Designing a minibinder against GreA

The surface covered by this binder combines the side of a long, charge-rich helical hairpin with greasier strands and loops nearby. It belongs to GreA, a bacterial transcription elongation factor. Nothing here has been tested at the bench: structures and outcomes alike are computed predictions.

Target sequence: MSEIYMTRETIDKLREELTYLKGKKRREISKAIGNARELGDLKENAEYHAAREEQGFVEARIKVLEDKLSRATVMDKEKFPDDTVCIGVKVTLRDLNKGTEVEYTLVDMVEANFAERKIATTTPIAQGLMGKKVGDIAEIRVPVGILKYEIIRIVRE

Starting binder, 89 residues: MTLEEKLYFIDSDDKELLNKFLKRAVEGDFNLETAVKILKKYFKENENMKEIVKHLEEILEKFKEDEDIDEDELKEKIKEIVKEIEEFN

Folding the sequences together gives this model.
Amino acid sequence: MSEIYMTRETIDKLREELTYLKGKKRREISKAIGNARELGDLKENAEYHAAREEQGFVEARIKVLEDKLSRATVMDKEKFPDDTVCIGVKVTLRDLNKGTEVEYTLVDMVEANFAERKIATTTPIAQGLMGKKVGDIAEIRVPVGILKYEIIRIVRE
Amino acid sequence: MTLEEKLYFIDSDDKELLNKFLKRAVEGDFNLETAVKILKKYFKENENMKEIVKHLEEILEKFKEDEDIDEDELKEKIKEIVKEIEEFN
Repeated sequence: MSEIYMTRETIDKLREELTYLKGKKRREISKAIGNARELGDLKENAEYHAAREEQGFVEARIKVLEDKLSRATVMDKEKFPDDTVCIGVKVTLRDLNKGTEVEYTLVDMVEANFAERKIATTTPIAQGLMGKKVGDIAEIRVPVGILKYEIIRIVRE
Repeated sequence: MTLEEKLYFIDSDDKELLNKFLKRAVEGDFNLETAVKILKKYFKENENMKEIVKHLEEILEKFKEDEDIDEDELKEKIKEIVKEIEEFN
């Protein structure tokens, strides 16, 4: 299992969500399922089926959050040399397949915003860029092939 | 921007959760429209996931407006999306 680097703020937010899901939300869903059972035929009860599906989603989300938090390591920029891609840098990339340039800022997941070109470090693109230097080529596997980015510039802000 | 390109920018755990949930819907256990509403509810504060959910909503709207497209075609389209998600990473 690989470590997941997160800011303290992200860890706290995920813990808050986990506490809410395991407590209040889980109880609300269990109550909704119980109420729906009192209406009779469970196979034709749309309210019951929707509550059961939401229950499945919530339980899966809980497992994801528990796994993430068990693997979480507080972000430590000192583990990344100053001339490498890490959280907080702005990188300029050349897309070798399209011949275009794109710029991303690598951020914590709670700060991610595609419209502002801020990508979370947990994304496949950011993971493929992590630790690279100017001149390196990152190859990132996707269903349609391999994205090839050349790192042109790294700016620490 | 295609759905595939939007998937480049979401958390892999969110991607896996999305994929599993959509898979259940297309396998006939659950209404796809209701599934998308649940996804919207739980991802409303995730900027990149909101874009994915919006894309799914647009697909549903187009299939509803085109009475010549049946549910099997909609399910096959969503199955292709699930397959792409499974192959990405």

Each round makes substitutions in the best design so far and is judged against it.

Q: In round 1, how is E5D/I38H predicted to fare?

A: Far worse. Binder E5, in helix 1, formed a salt bridge with target K98, while I38, in helix 3, lay against target E54 and F57. A shorter acid and a polar ring could each disturb these contacts, but the variant cannot be placed reliably, and neither can be singled out.

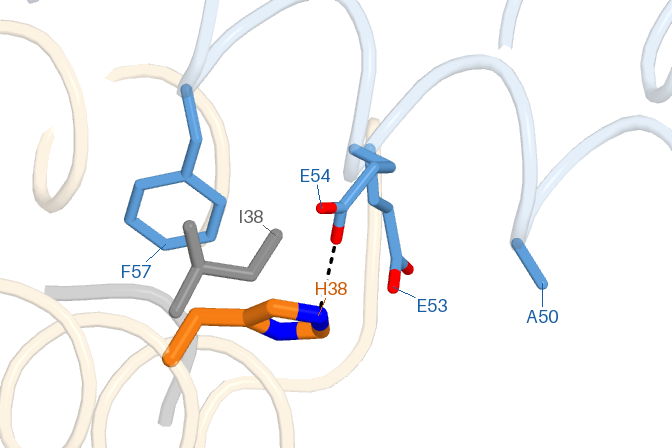
I38H near target A50, E53, E54 and F57, with the old side chain gray, the new one orange and target residues blue. Here and below, any dashes link polar atoms that lie close in one sampled model; the description keeps to bonds found in a majority of the models.

Q: Is round 2's S12K variant a stronger predicted binder?

A: No, about equivalent. The helix 2 serine only grazed target T122, and lysine finds no lasting partner, so little seems at stake. Serine stays.

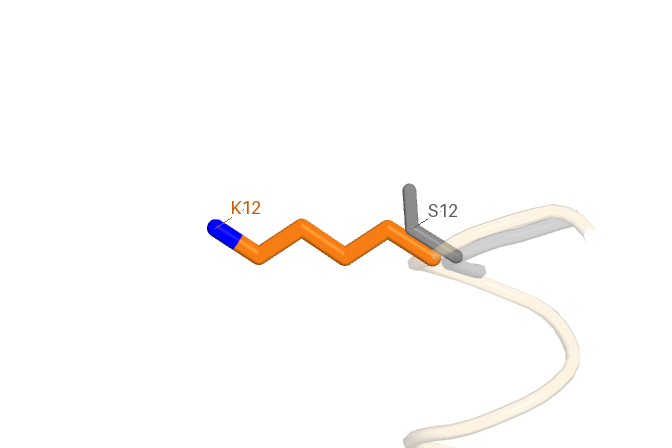
S12K, with no target residue close enough to draw.

Q: Is modelled binding impaired by F43D/F88P in round 3?

A: Yes, severely, and the pose becomes uncertain. The binder's loop residue F43 touched target F57, and F88 in helix 5 covered target P124, V142 and P143. Putting a charge beside an aromatic ring and a proline in a helix could both be costly.

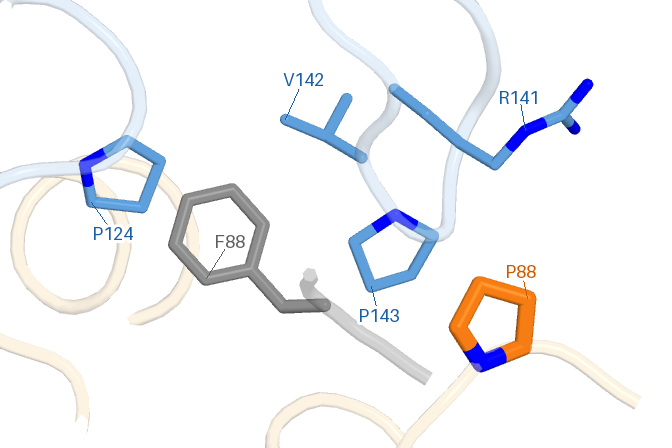
F88P laid onto the earlier pose, near target P124, R141, V142 and P143.

Q: Is the predicted effect of round 4's I38M/E84L on affinity positive, negative or null?

A: Strongly negative, with no dependable pose. Flexible methionine may fit target E54 and F57 less snugly than isoleucine, but binder E84, which brushed target P143 from helix 5, changes too. Both variants lacking I38 do badly, though neither isolates it.

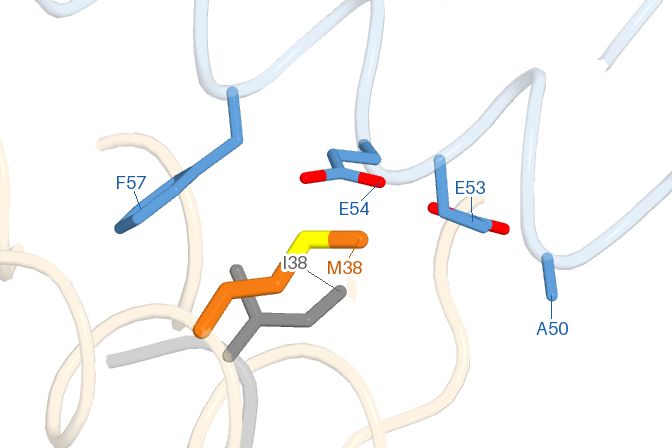
I38M near target A50, E53, E54 and F57.

Q: Is round 5's K41W variant expected to hold the target more tightly?

A: Seemingly not; its grip loosens. The helix 3 lysine paired with target E54, despite the like charge of target K25 nearby. Tryptophan makes no consistent contact, suggesting that the salt bridge outweighed the repulsion. Binder E5 and E87 also lose touch with target K98 and P143.

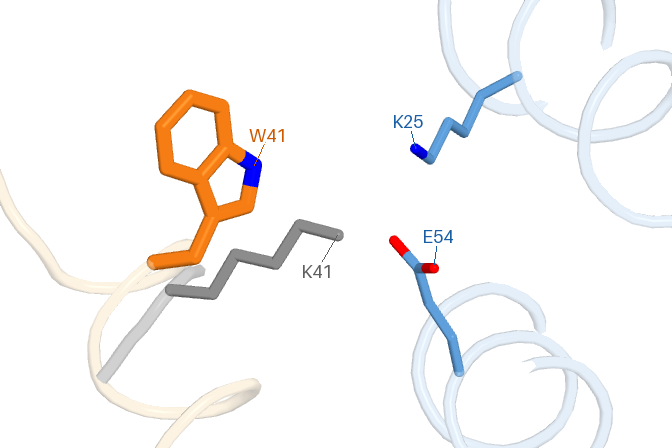
K41W near target K25 and E54.

Q: How does round 6's D13Y/F21N stack up on predicted binding?

A: Far behind. In helix 2, binder D13 rested on target V64 and K68, close to the like-charged D67, and binder F21 met target F57. Small, polar asparagine may cover that ring poorly, but with both changed and the pose unresolved, tyrosine's part is unknown.

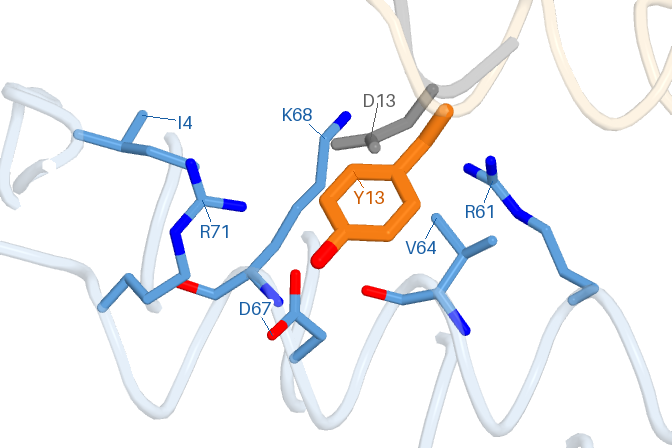
D13Y laid onto the earlier pose, near target I4, R61, V64, D67, K68 and R71.

Q: How does N31H/N48P fare in the predictions for round 7?

A: Better, and both are carried forward. Binder loop position 31 stays clear of the target. In helix 4, proline trades asparagine's hydrogen bond to the backbone of target F114 for contact with target A112. Binder F9 also reaches target R117 and K118, while E5 loses its bridge to target K98. Proline may help seat this region, though the credit belongs to the pair.

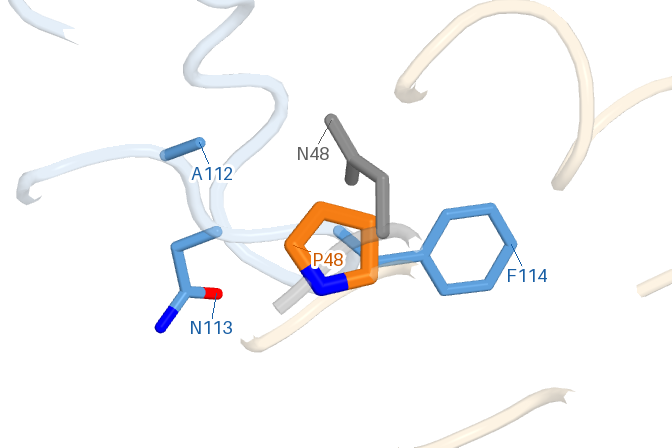
N48P near target A112, N113 and F114.

Q: Does D11L/D13L make a stronger predicted binder in round 8?

A: No, much weaker, with no trustworthy placement. The binder's loop residue D11 formed a salt bridge with target K68, and D13 had by now formed one with target R71. Leucines can supply neither, which may leave those positive charges poorly matched.

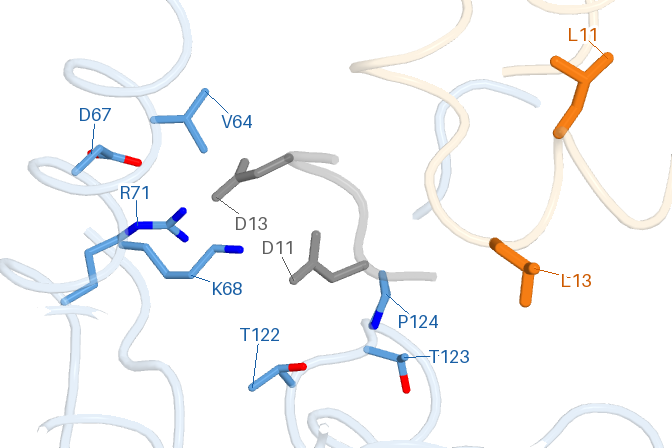
D11L/D13L laid onto the earlier pose, near target V64, D67, K68, R71, T122, T123 and P124.

Q: Does D13W impair computed binding in round 9?

A: Not at all; it is enhanced, and W13 is kept. Tryptophan gives up the bridge to target R71 but spreads across target I4, V64, D67, K68 and R71. Its ring NH can donate a hydrogen bond, and one forms with D67, where aspartate offered a like charge. That combination probably explains the gain. Tyrosine and leucine were tried here only alongside other substitutions, so they offer no clean comparison.

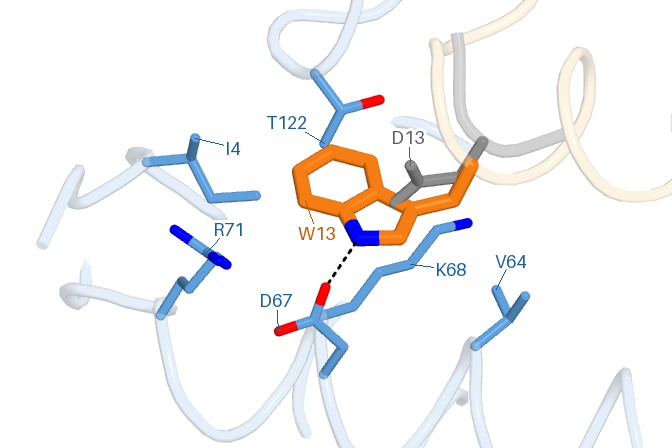
D13W near target I4, V64, D67, K68, R71 and T122.

Q: In round 10, is the expected effect of M1S/D14Y positive, negative or null?

A: Strongly negative. Serine loses the contact that the binder's first residue made with target F114. In helix 2, tyrosine touches target M109 but forfeits aspartate's salt bridges to target R61 and K68. Either loss could matter.

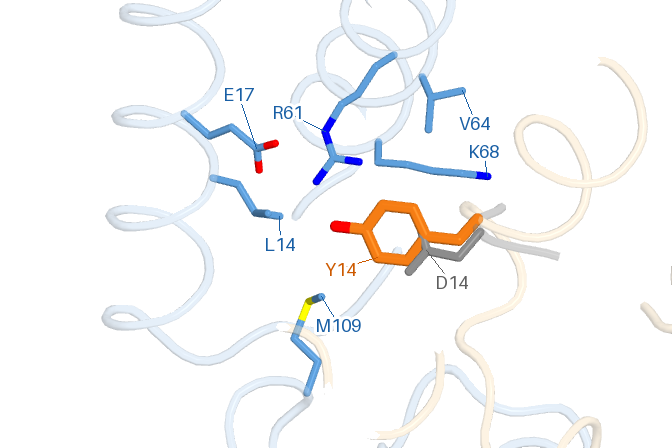
D14Y near target L14, E17, R61, V64, K68 and M109.

Q: Does round 11's E87T tighten the modelled hold?

A: Seemingly not; it stays similar, and E87 remains. Threonine in helix 5 lets go of target P143, while binder E45 gains a salt bridge with target K13. The lost contact may be minor, or offset.

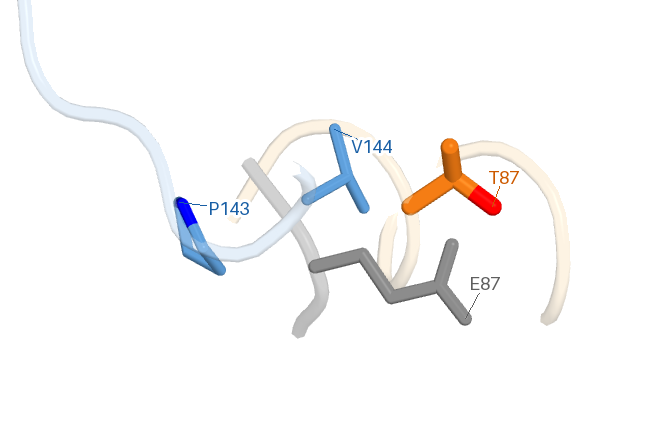
E87T near target P143 and V144.

Q: Where does round 12's R24F stand on predicted binding?

A: Behind the best design so far. The helix 2 arginine formed a salt bridge with target E53, and phenylalanine finds no stable contact in return. A long, charged side chain appears to suit this spot better than a greasy ring.

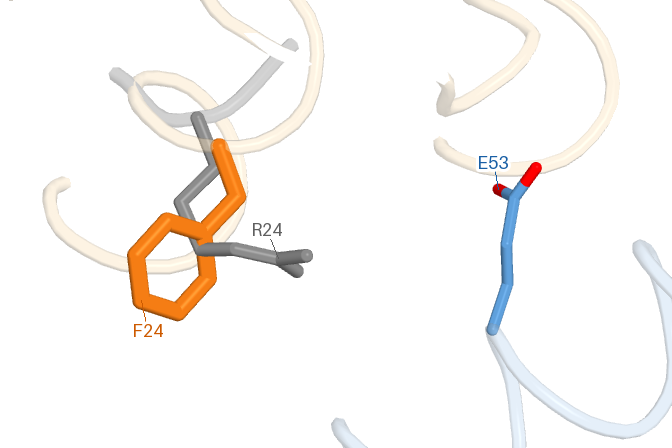
R24F near target E53.

Q: How is W13D/F88L predicted to do in round 13?

A: Worse. Restored aspartate regains target R71 as a salt-bridge partner, but loses I4 and the hydrogen bond to D67. Leucine keeps target P143 but misses V142. Elsewhere, binder F9 leaves target R117 and K118, and P48 meets target F114. The decline fits tryptophan's earlier benefit, leaving leucine's share unclear.

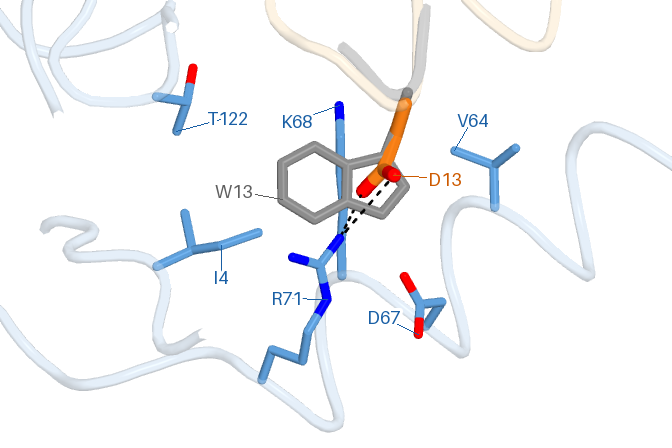
W13D near target I4, V64, D67, K68, R71 and T122.

Q: Is round 14's K15L/D29E variant predicted to bind more strongly?

A: Yes, and both are adopted. Binder K15 in helix 2 only skimmed target P124, and neither the leucine nor loop position 29 holds a steady contact. Binder Y42 newly reaches target R61, but the contacts do not really explain the gain.

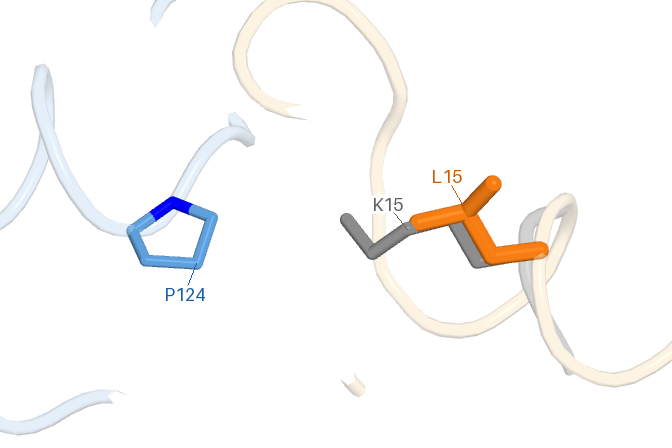
K15L near target P124.

Q: Is predicted binding impaired by E5I/Y8L in round 15?

A: Yes, greatly. In helix 1, isoleucine loses the contact E5 now had with target F114, and leucine keeps target L147 but, unlike tyrosine, misses I125. Binder K6 leaves target F114, and F9 exchanges target N113 and R117 for I125. Helix 1 seems to sit less well, and new contacts from binder E87 and F88 to target P143 and V142 do not compensate.

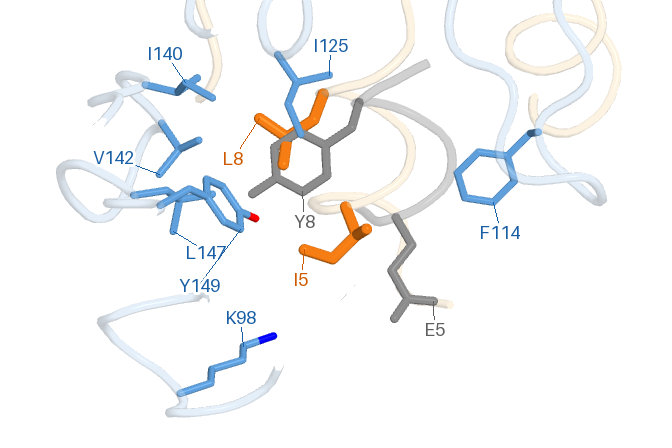
E5I/Y8L near target K98, F114, I125, I140, V142, L147 and Y149.

Q: Is round 16's T34N positive, negative or null for computed affinity?

A: Roughly null, so T34 stays. In helix 3, contact with target A50 gives way to a hydrogen bond with target E53. Binder R24 loses its bridge to E53 and Y42 loses target R61, so gains and losses may cancel.

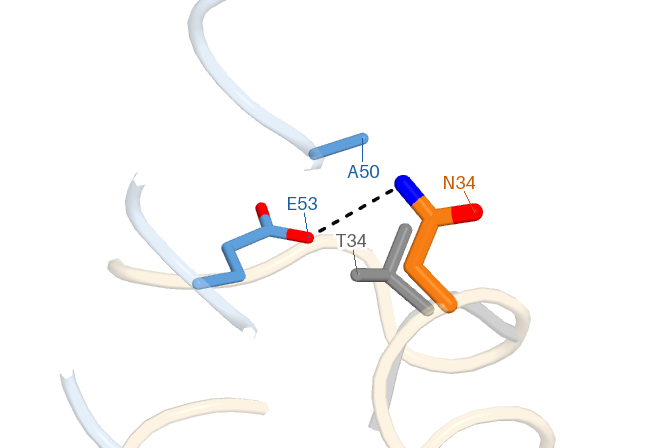
T34N near target A50 and E53.

Q: Which design comes out best overall?

A: The one from round 14, carrying D13W/K15L/D29E/N31H/N48P. It is predicted to bind far better than the start, with a confidently modelled interface.

Final sequence: MTLEEKLYFIDSWDLELLNKFLKRAVEGEFHLETAVKILKKYFKENEPMKEIVKHLEEILEKFKEDEDIDEDELKEKIKEIVKEIEEFN

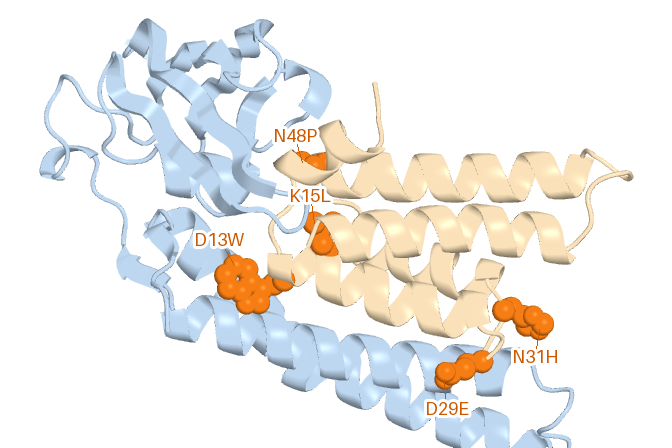
The final complex, with the target pale blue, the binder pale orange and side chains that differ from the start as orange spheres.

Q: What does this target want from a binder?

A: The predictions favor hydrophobic cover for target F57, supplied by binder L17, F21, I38, L39, Y42 and F43, and aromatics at binder 8 and 9, against target I125 and L147 and around Y104, F114 and I119. These preferences rest on contacts and paired substitutions. Better isolated is tryptophan at binder 13, offering a broad ring and a hydrogen bond to target D67. Proline at 48 is favored as part of a pair.

They also favor complementary charges: acids at binder 11 and 14 facing target K68, and bases at 24 and 41 facing target E53 and E54. They argue against swapping those charges for greasy side chains, or making the hydrophobic contacts smaller or more polar. Binder positions 12, 34 and 87 appear more forgiving.